Interviewer: The target is a GFA family protein from Rhodobacterales: MAALTGHCDCGAVTITVPSPPEEINACPCDYCRRAGARWGYYKAGSALITGETATYRRAAKVADFHRCATCGIVTHWDGNGVTPHMGVNMTNFDQATLAGIPVVQDP

The starting design is a 73-residue minibinder: SSAYLKLSFDELREMVANIAAKQSSEDIAAQIDMLENGRPLLPRSFSPKNREFFIRELREALVRVEARERAQQ

Where do they meet?

Designer: The binder's opening loop lies against target Y41, P84 and H85, and its first helix follows the target loop from N80 to P84. Its second helix meets target A60 and K61, and the loop after it reaches target V62, W77 and D106. All structures here are predicted, and each effect comes from comparing computed interfaces, not from measurement.

Interviewer: Binder M15, in the first helix, rests against target T83 and P84. Does M15E do anything to predicted binding?

Designer: Yes, it weakens it, and the binder can no longer be placed reliably. A charged carboxylate is probably a poor substitute for methionine on this largely nonpolar patch.

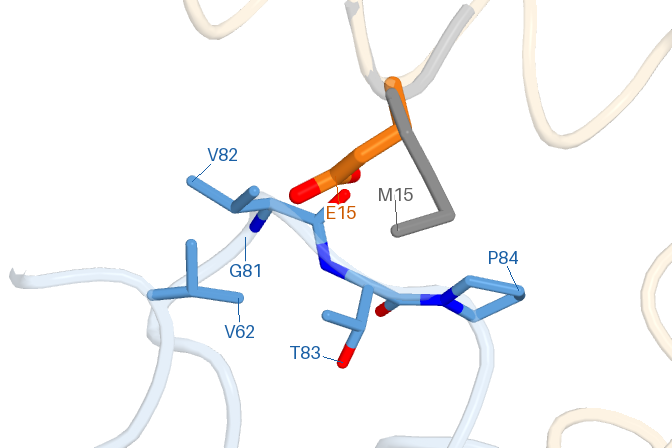
M15E overlaid on the earlier pose near target V82, T83 and P84, with the old side chain gray, the new one orange and target residues blue. Here and below, any dashes link polar atoms that lie close in one sampled model; the text counts only contacts that most of the models share.

Interviewer: Binder L7, in the opening loop, touches target P84 and H85. What happens with L7Y?

Designer: Predicted binding improves, making this the best design so far. The tyrosine keeps only P84, while binder P43 gains target W39. Aromatic rings stack well against proline, which may explain the gain.

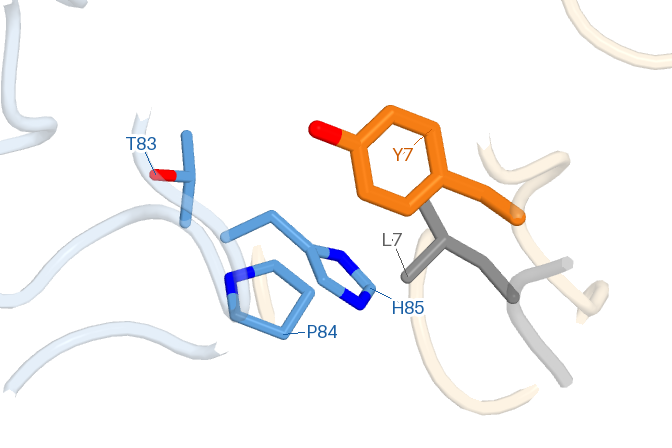
L7Y beside target T83, P84 and H85.

Interviewer: Binder R44, in the loop after the second helix, now leans on target Y41. Can R44Q out-bind the best design so far?

Designer: No, it ties in the prediction and is set aside. Glutamine also reaches Y41, so the charge seems dispensable.

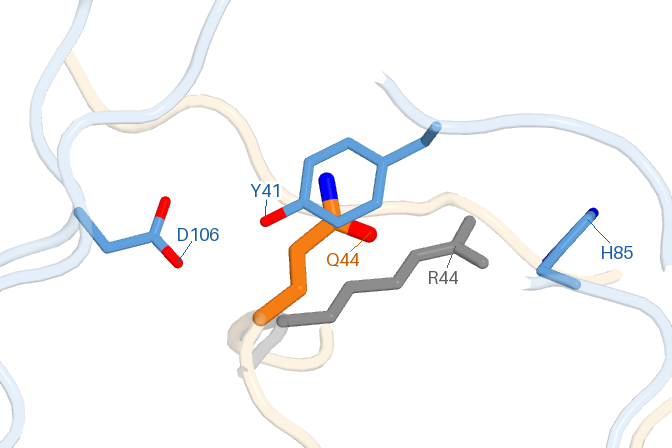
R44Q near target Y41, H85 and D106.

Interviewer: Binder Y4, in the opening loop, lies against target P107. Is it correct that Y4R outperforms the best design so far?

Designer: Incorrect; it is predicted to underperform, with no dependable binding position. In this design, the ring's contact with proline may help steady the loop.

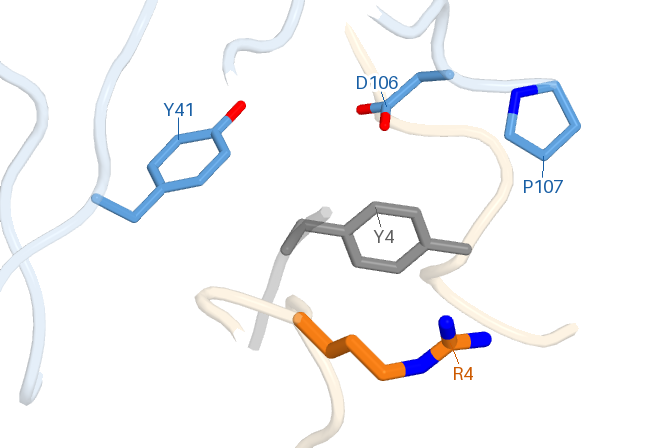
Y4R overlaid on the earlier pose near target Y41, D106 and P107.

Interviewer: Say we introduce L5F, Y7R and E11R. Binder L5 grazes target H85, while Y7 and first-helix E11 touch target P84. Gain, loss or no real change?

Designer: A large predicted loss, leaving the complex's arrangement uncertain. Crowding arginines around a nonpolar proline could be costly, but no single mutation can be blamed.

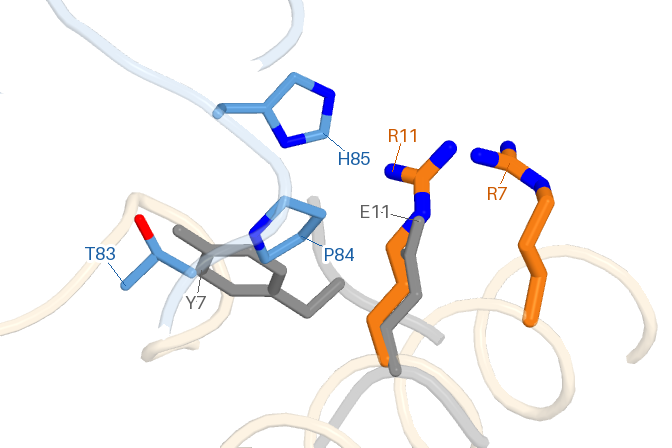
Y7R and E11R overlaid on the earlier pose near target T83, P84 and H85.

Interviewer: Consider Y7F, P40R and R44Q. Binder Y7 touches target P84, loop residue P40 skims target C29 and R58, and R44 meets target Y41. Does this candidate raise, lower or preserve binding?

Designer: It raises predicted binding, and all three carry forward. Binder F7 contacts target T83, P84 and H85. R40 lies along target C27 and P28, forms a salt bridge with D106 and hydrogen-bonds to the P107 backbone. Q44 keeps target Y41. Since R44Q alone was neutral, the other two are likelier contributors.

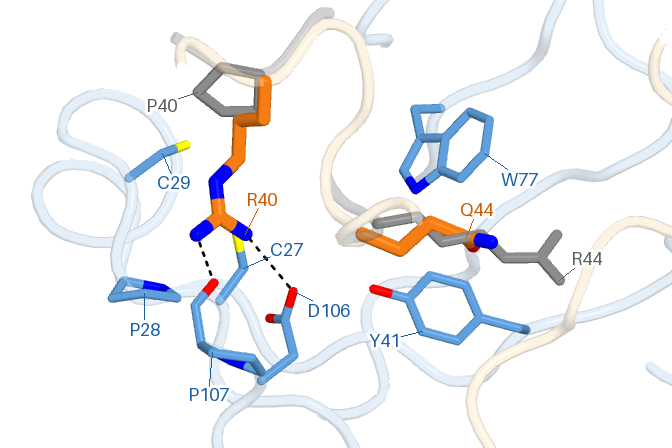
R44Q and P40R among target C27, P28, Y41, D106 and P107.

Interviewer: Binder L5 still grazes target H85. In the second helix, D27 forms a salt bridge with target K61, and Q31 touches target A60 and hydrogen-bonds to the K61 backbone. Do L5H, D27A and Q31W together affect binding?

Designer: Yes, they weaken it sharply in the prediction, and no convincing complex emerges. Alanine cannot pair with lysine and tryptophan may crowd the target loop, though these effects aren't separated from L5H.

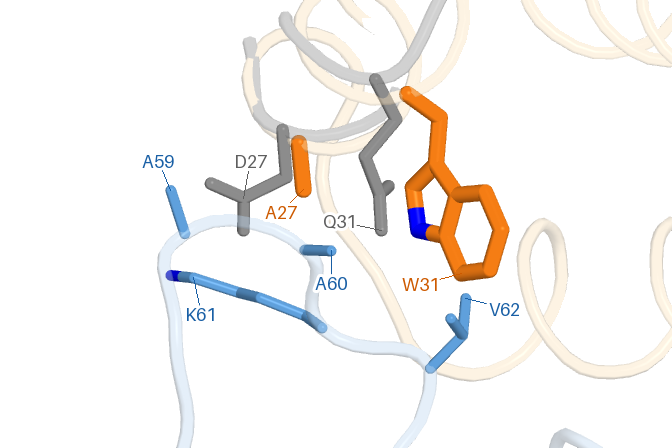
Q31W and D27A overlaid on the earlier pose near target A60, K61 and V62.

Interviewer: Binder L42 nestles against target V62, W77 and T83. P43 sits among target C32, W39, F65 and W77, its backbone hydrogen-bonded to Y41. What happens with L42W and P43W?

Designer: Predicted binding gets much weaker, and the binder's placement becomes doubtful. Two tryptophans are probably too bulky for this close-fitting hydrophobic site.

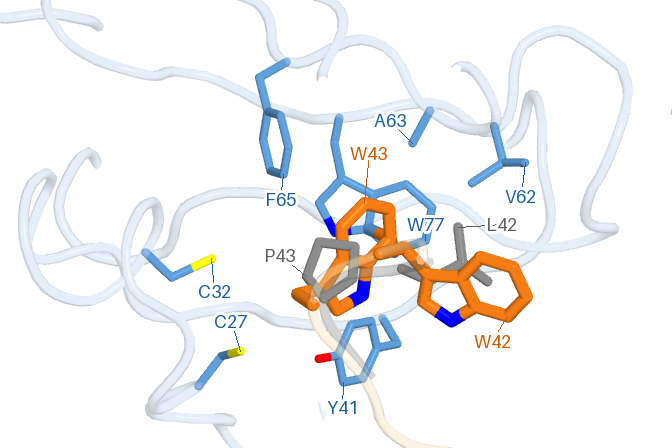
P43W and L42W among target C32, V62, F65 and W77.

Interviewer: In the same loop, binder S45 hydrogen-bonds to target D106 and the P107 backbone. Can S45P out-bind the best design so far?

Designer: Yes, it is predicted to, and it is kept. Proline gives up those bonds and rests against target Y41 and D106. Binder Q44 gains target W77 and a hydrogen bond to H85, and binder L5 reaches target K43. Proline may stiffen the loop in a useful shape.

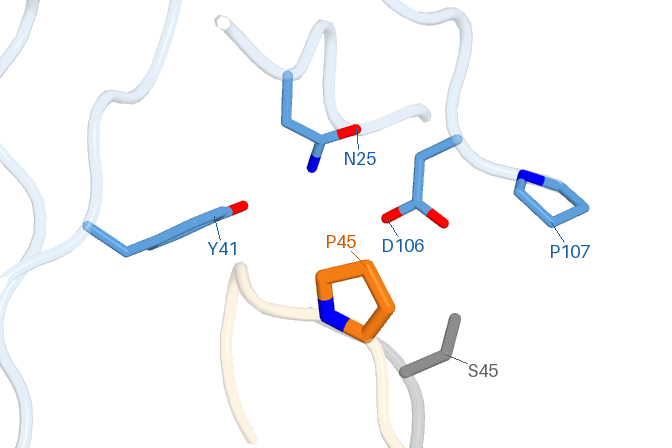
S45P beside target N25, Y41, D106 and P107.

Interviewer: Binder S2 brushes target E23, L41 touches target A60, and Q44 contacts target Y41, W77 and H85. Is it correct that S2H, L41F and Q44H together outperform the best design so far?

Designer: Incorrect; the candidate is predicted to underperform. Binder H2 makes only glancing contact, F41 adds target V62, and H44 keeps glutamine's partners. Binder P43 loses target W39, but the contacts offer no clear explanation.

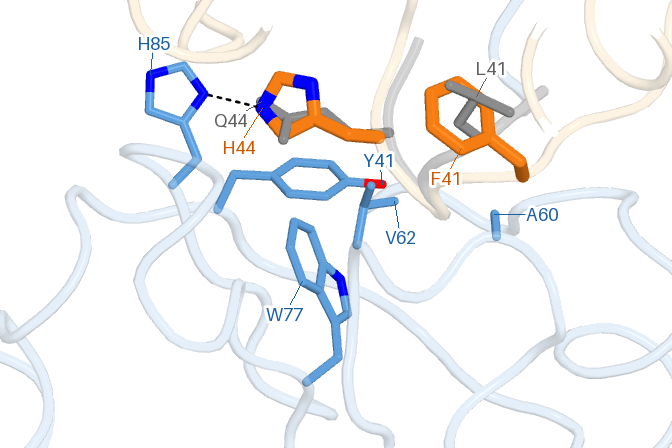
Q44H and L41F near target Y41, A60, V62, W77 and H85.

Interviewer: Say we combine Y4R and L42I. Binder Y4 now rests on target Y41, and L42 on target V62, W77 and T83. Gain, loss or no real change?

Designer: A predicted gain, so both stay. Binder R4 forms a salt bridge with target E23, and I42 keeps target V62 and W77. Y4R alone hurt earlier, so either the intervening changes let arginine find an acidic partner, or isoleucine supplies the benefit.

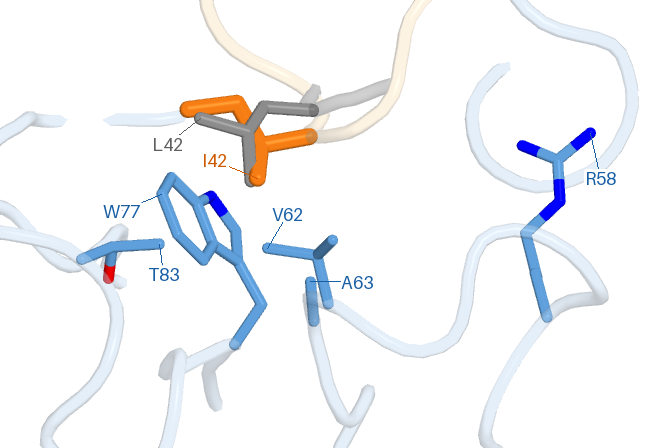
L42I near target V62, W77 and T83.

Interviewer: Consider E11D and Q23H. Binder E11 touches target P84, and Q23, between the first two helices, hydrogen-bonds to the target K61 backbone. Do they raise, lower or preserve binding?

Designer: They preserve predicted binding, and neither is adopted. Binder D11 keeps target P84, while H23 trades the hydrogen bond for contact with target K61 and V62, perhaps an even exchange.

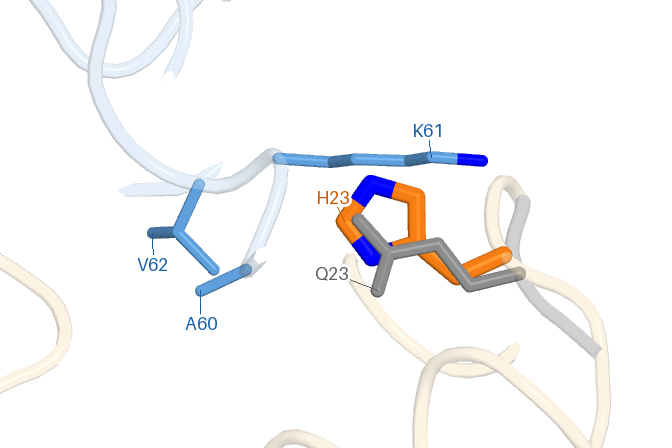
Q23H beside target A60, K61 and V62.

Interviewer: Binder R40 lies along target C27 and P28 and pairs with D106. Does R40Y do anything to binding?

Designer: Yes, it weakens predicted binding. Tyrosine covers target C27, P28 and C29 but cannot form the salt bridge, and binder P43 loses target C27. Charge pairing seems to matter more here than added surface.

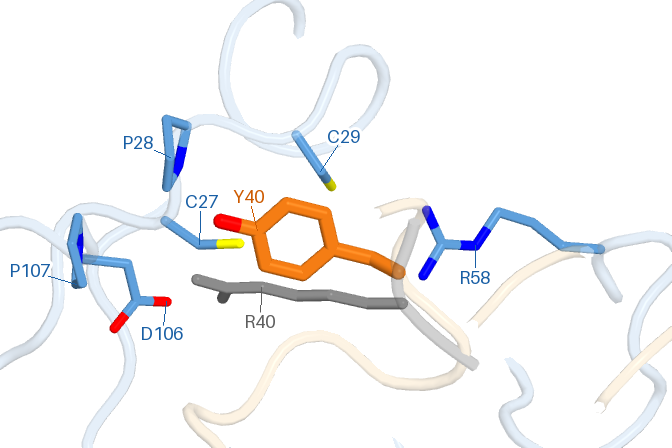
R40Y near target C27, P28, C29 and D106.

Interviewer: Binder L5 now contacts target Y41, Y42, K43 and H85. D27 pairs with target K61, and second-helix M34 touches target A60. What happens with L5Q, D27P and M34K?

Designer: Predicted binding gets far weaker. Binder Q5 keeps only target Y41 and H85, P27 has no lasting contact, and K34 just skims target A59 and A60. The candidate sheds hydrophobic contact and a salt bridge, and proline may distort the helix; any of these could contribute.

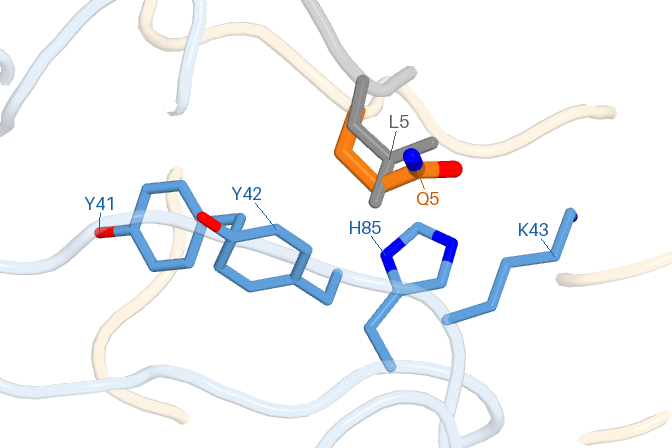
L5Q beside target Y41, Y42, K43 and H85.

Interviewer: Binder N18, in the first helix, hydrogen-bonds to the backbone of target G81 and V82, and D27 pairs with target K61. Can N18F with D27R out-bind the best design so far?

Designer: No, it falls far short in the prediction, with no trustworthy placement. Phenylalanine cannot make those hydrogen bonds, and arginine would face a like charge, so either could be responsible.

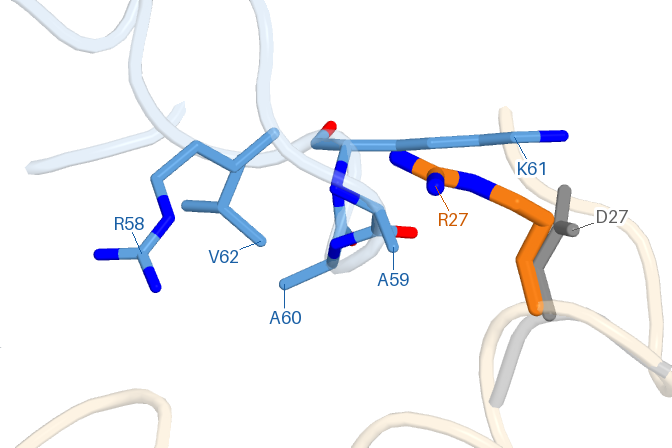
D27R overlaid on the earlier pose near target R58, A60 and K61.

Interviewer: Binder Q23 bonds to the target K61 backbone, while loop residue F46 and third-helix E52 have no persistent target contact. Is it correct that Q23H, F46M and E52R together outperform the best design so far?

Designer: Correct, as predicted, and all three are kept. Binder H23 rests against target K61, I42 gains target T83, and M46 and R52 stay off the interface. Q23H was part of a tie earlier, so the others may act indirectly, but the contacts don't settle it.

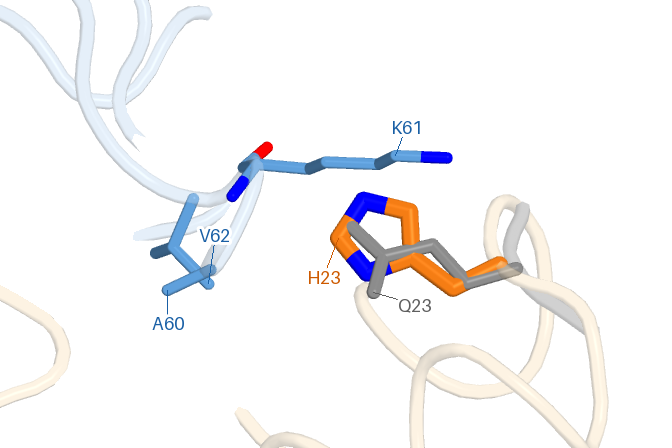
Q23H near target A60, K61 and V62.

Interviewer: Say we introduce S1M, R40N and L41F. Binder S1 has no regular partner, R40 meets target C27 and D106, and L41 touches target A60 and V62. Gain, loss or no real change?

Designer: A predicted loss. Binder M1 stays free and F41 keeps leucine's partners. N40 hydrogen-bonds to the target P107 backbone but lacks the salt bridge, a plausible cause given R40Y.

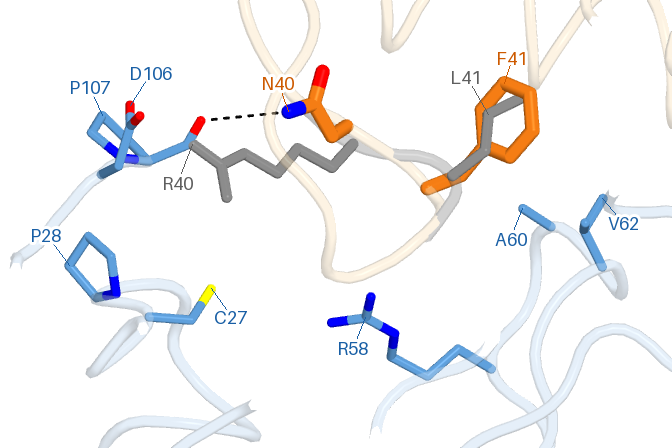
L41F and R40N near target C27, A60, V62, D106 and P107.

Interviewer: Consider N18L, R40W and Q44H. Binder N18 bonds to the target G81 and V82 backbone, R40 pairs with target D106, and Q44 meets target Y41 and H85. Do they raise, lower or preserve binding?

Designer: They lower predicted binding greatly. Binder L18 touches target V82 without hydrogen bonds, W40 only brushes target R58 and P107, and H44 keeps its bond to target H85. The lost polar links at 18 and 40 are the likeliest causes.

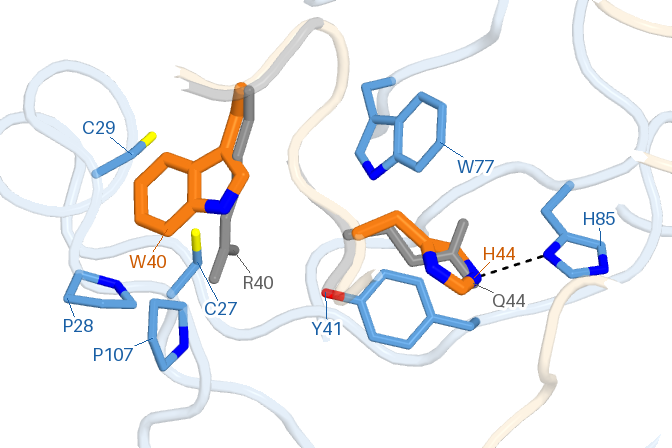
Q44H and R40W near target C27, Y41, W77, H85 and P107.

Interviewer: Which design is best overall?

Designer: The one carrying Y4R, L7F, Q23H, P40R, L42I, R44Q, S45P, F46M and E52R. It has a confidently modelled interface and is predicted to bind far better than the start.

Its sequence is: SSARLKFSFDELREMVANIAAKHSSEDIAAQIDMLENGRRLIPQPMSPKNRRFFIRELREALVRVEARERAQQ

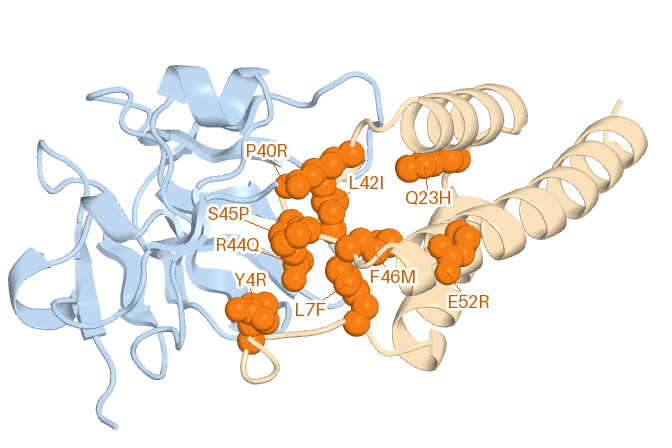
The final complex, with the target pale blue, the binder pale orange and side chains that differ from the start as orange spheres.

Interviewer: What does this target want from a binder?

Designer: The predictions favor a compact hydrophobic center, with binder I42 and P43 against target V62, W39, F65 and W77, followed by Q44 and P45 beside target Y41. They also favor nonpolar side chains at binder 5, 7 and 15, aromatic at 7, covering target Y41 and V82 to H85.

Around these, they favor matched polar partners: binder R40 with target D106, D27 with target K61, N18 with the target G81 and V82 backbone and, in the final setting, R4 with target E23. Position 40 has the most direct support, since the others changed in combinations or depended on context.

They disfavor glutamate at binder 15, tryptophans at 42 and 43 together, and trading away the polar links at 18, 27 and 40, even for a larger side chain.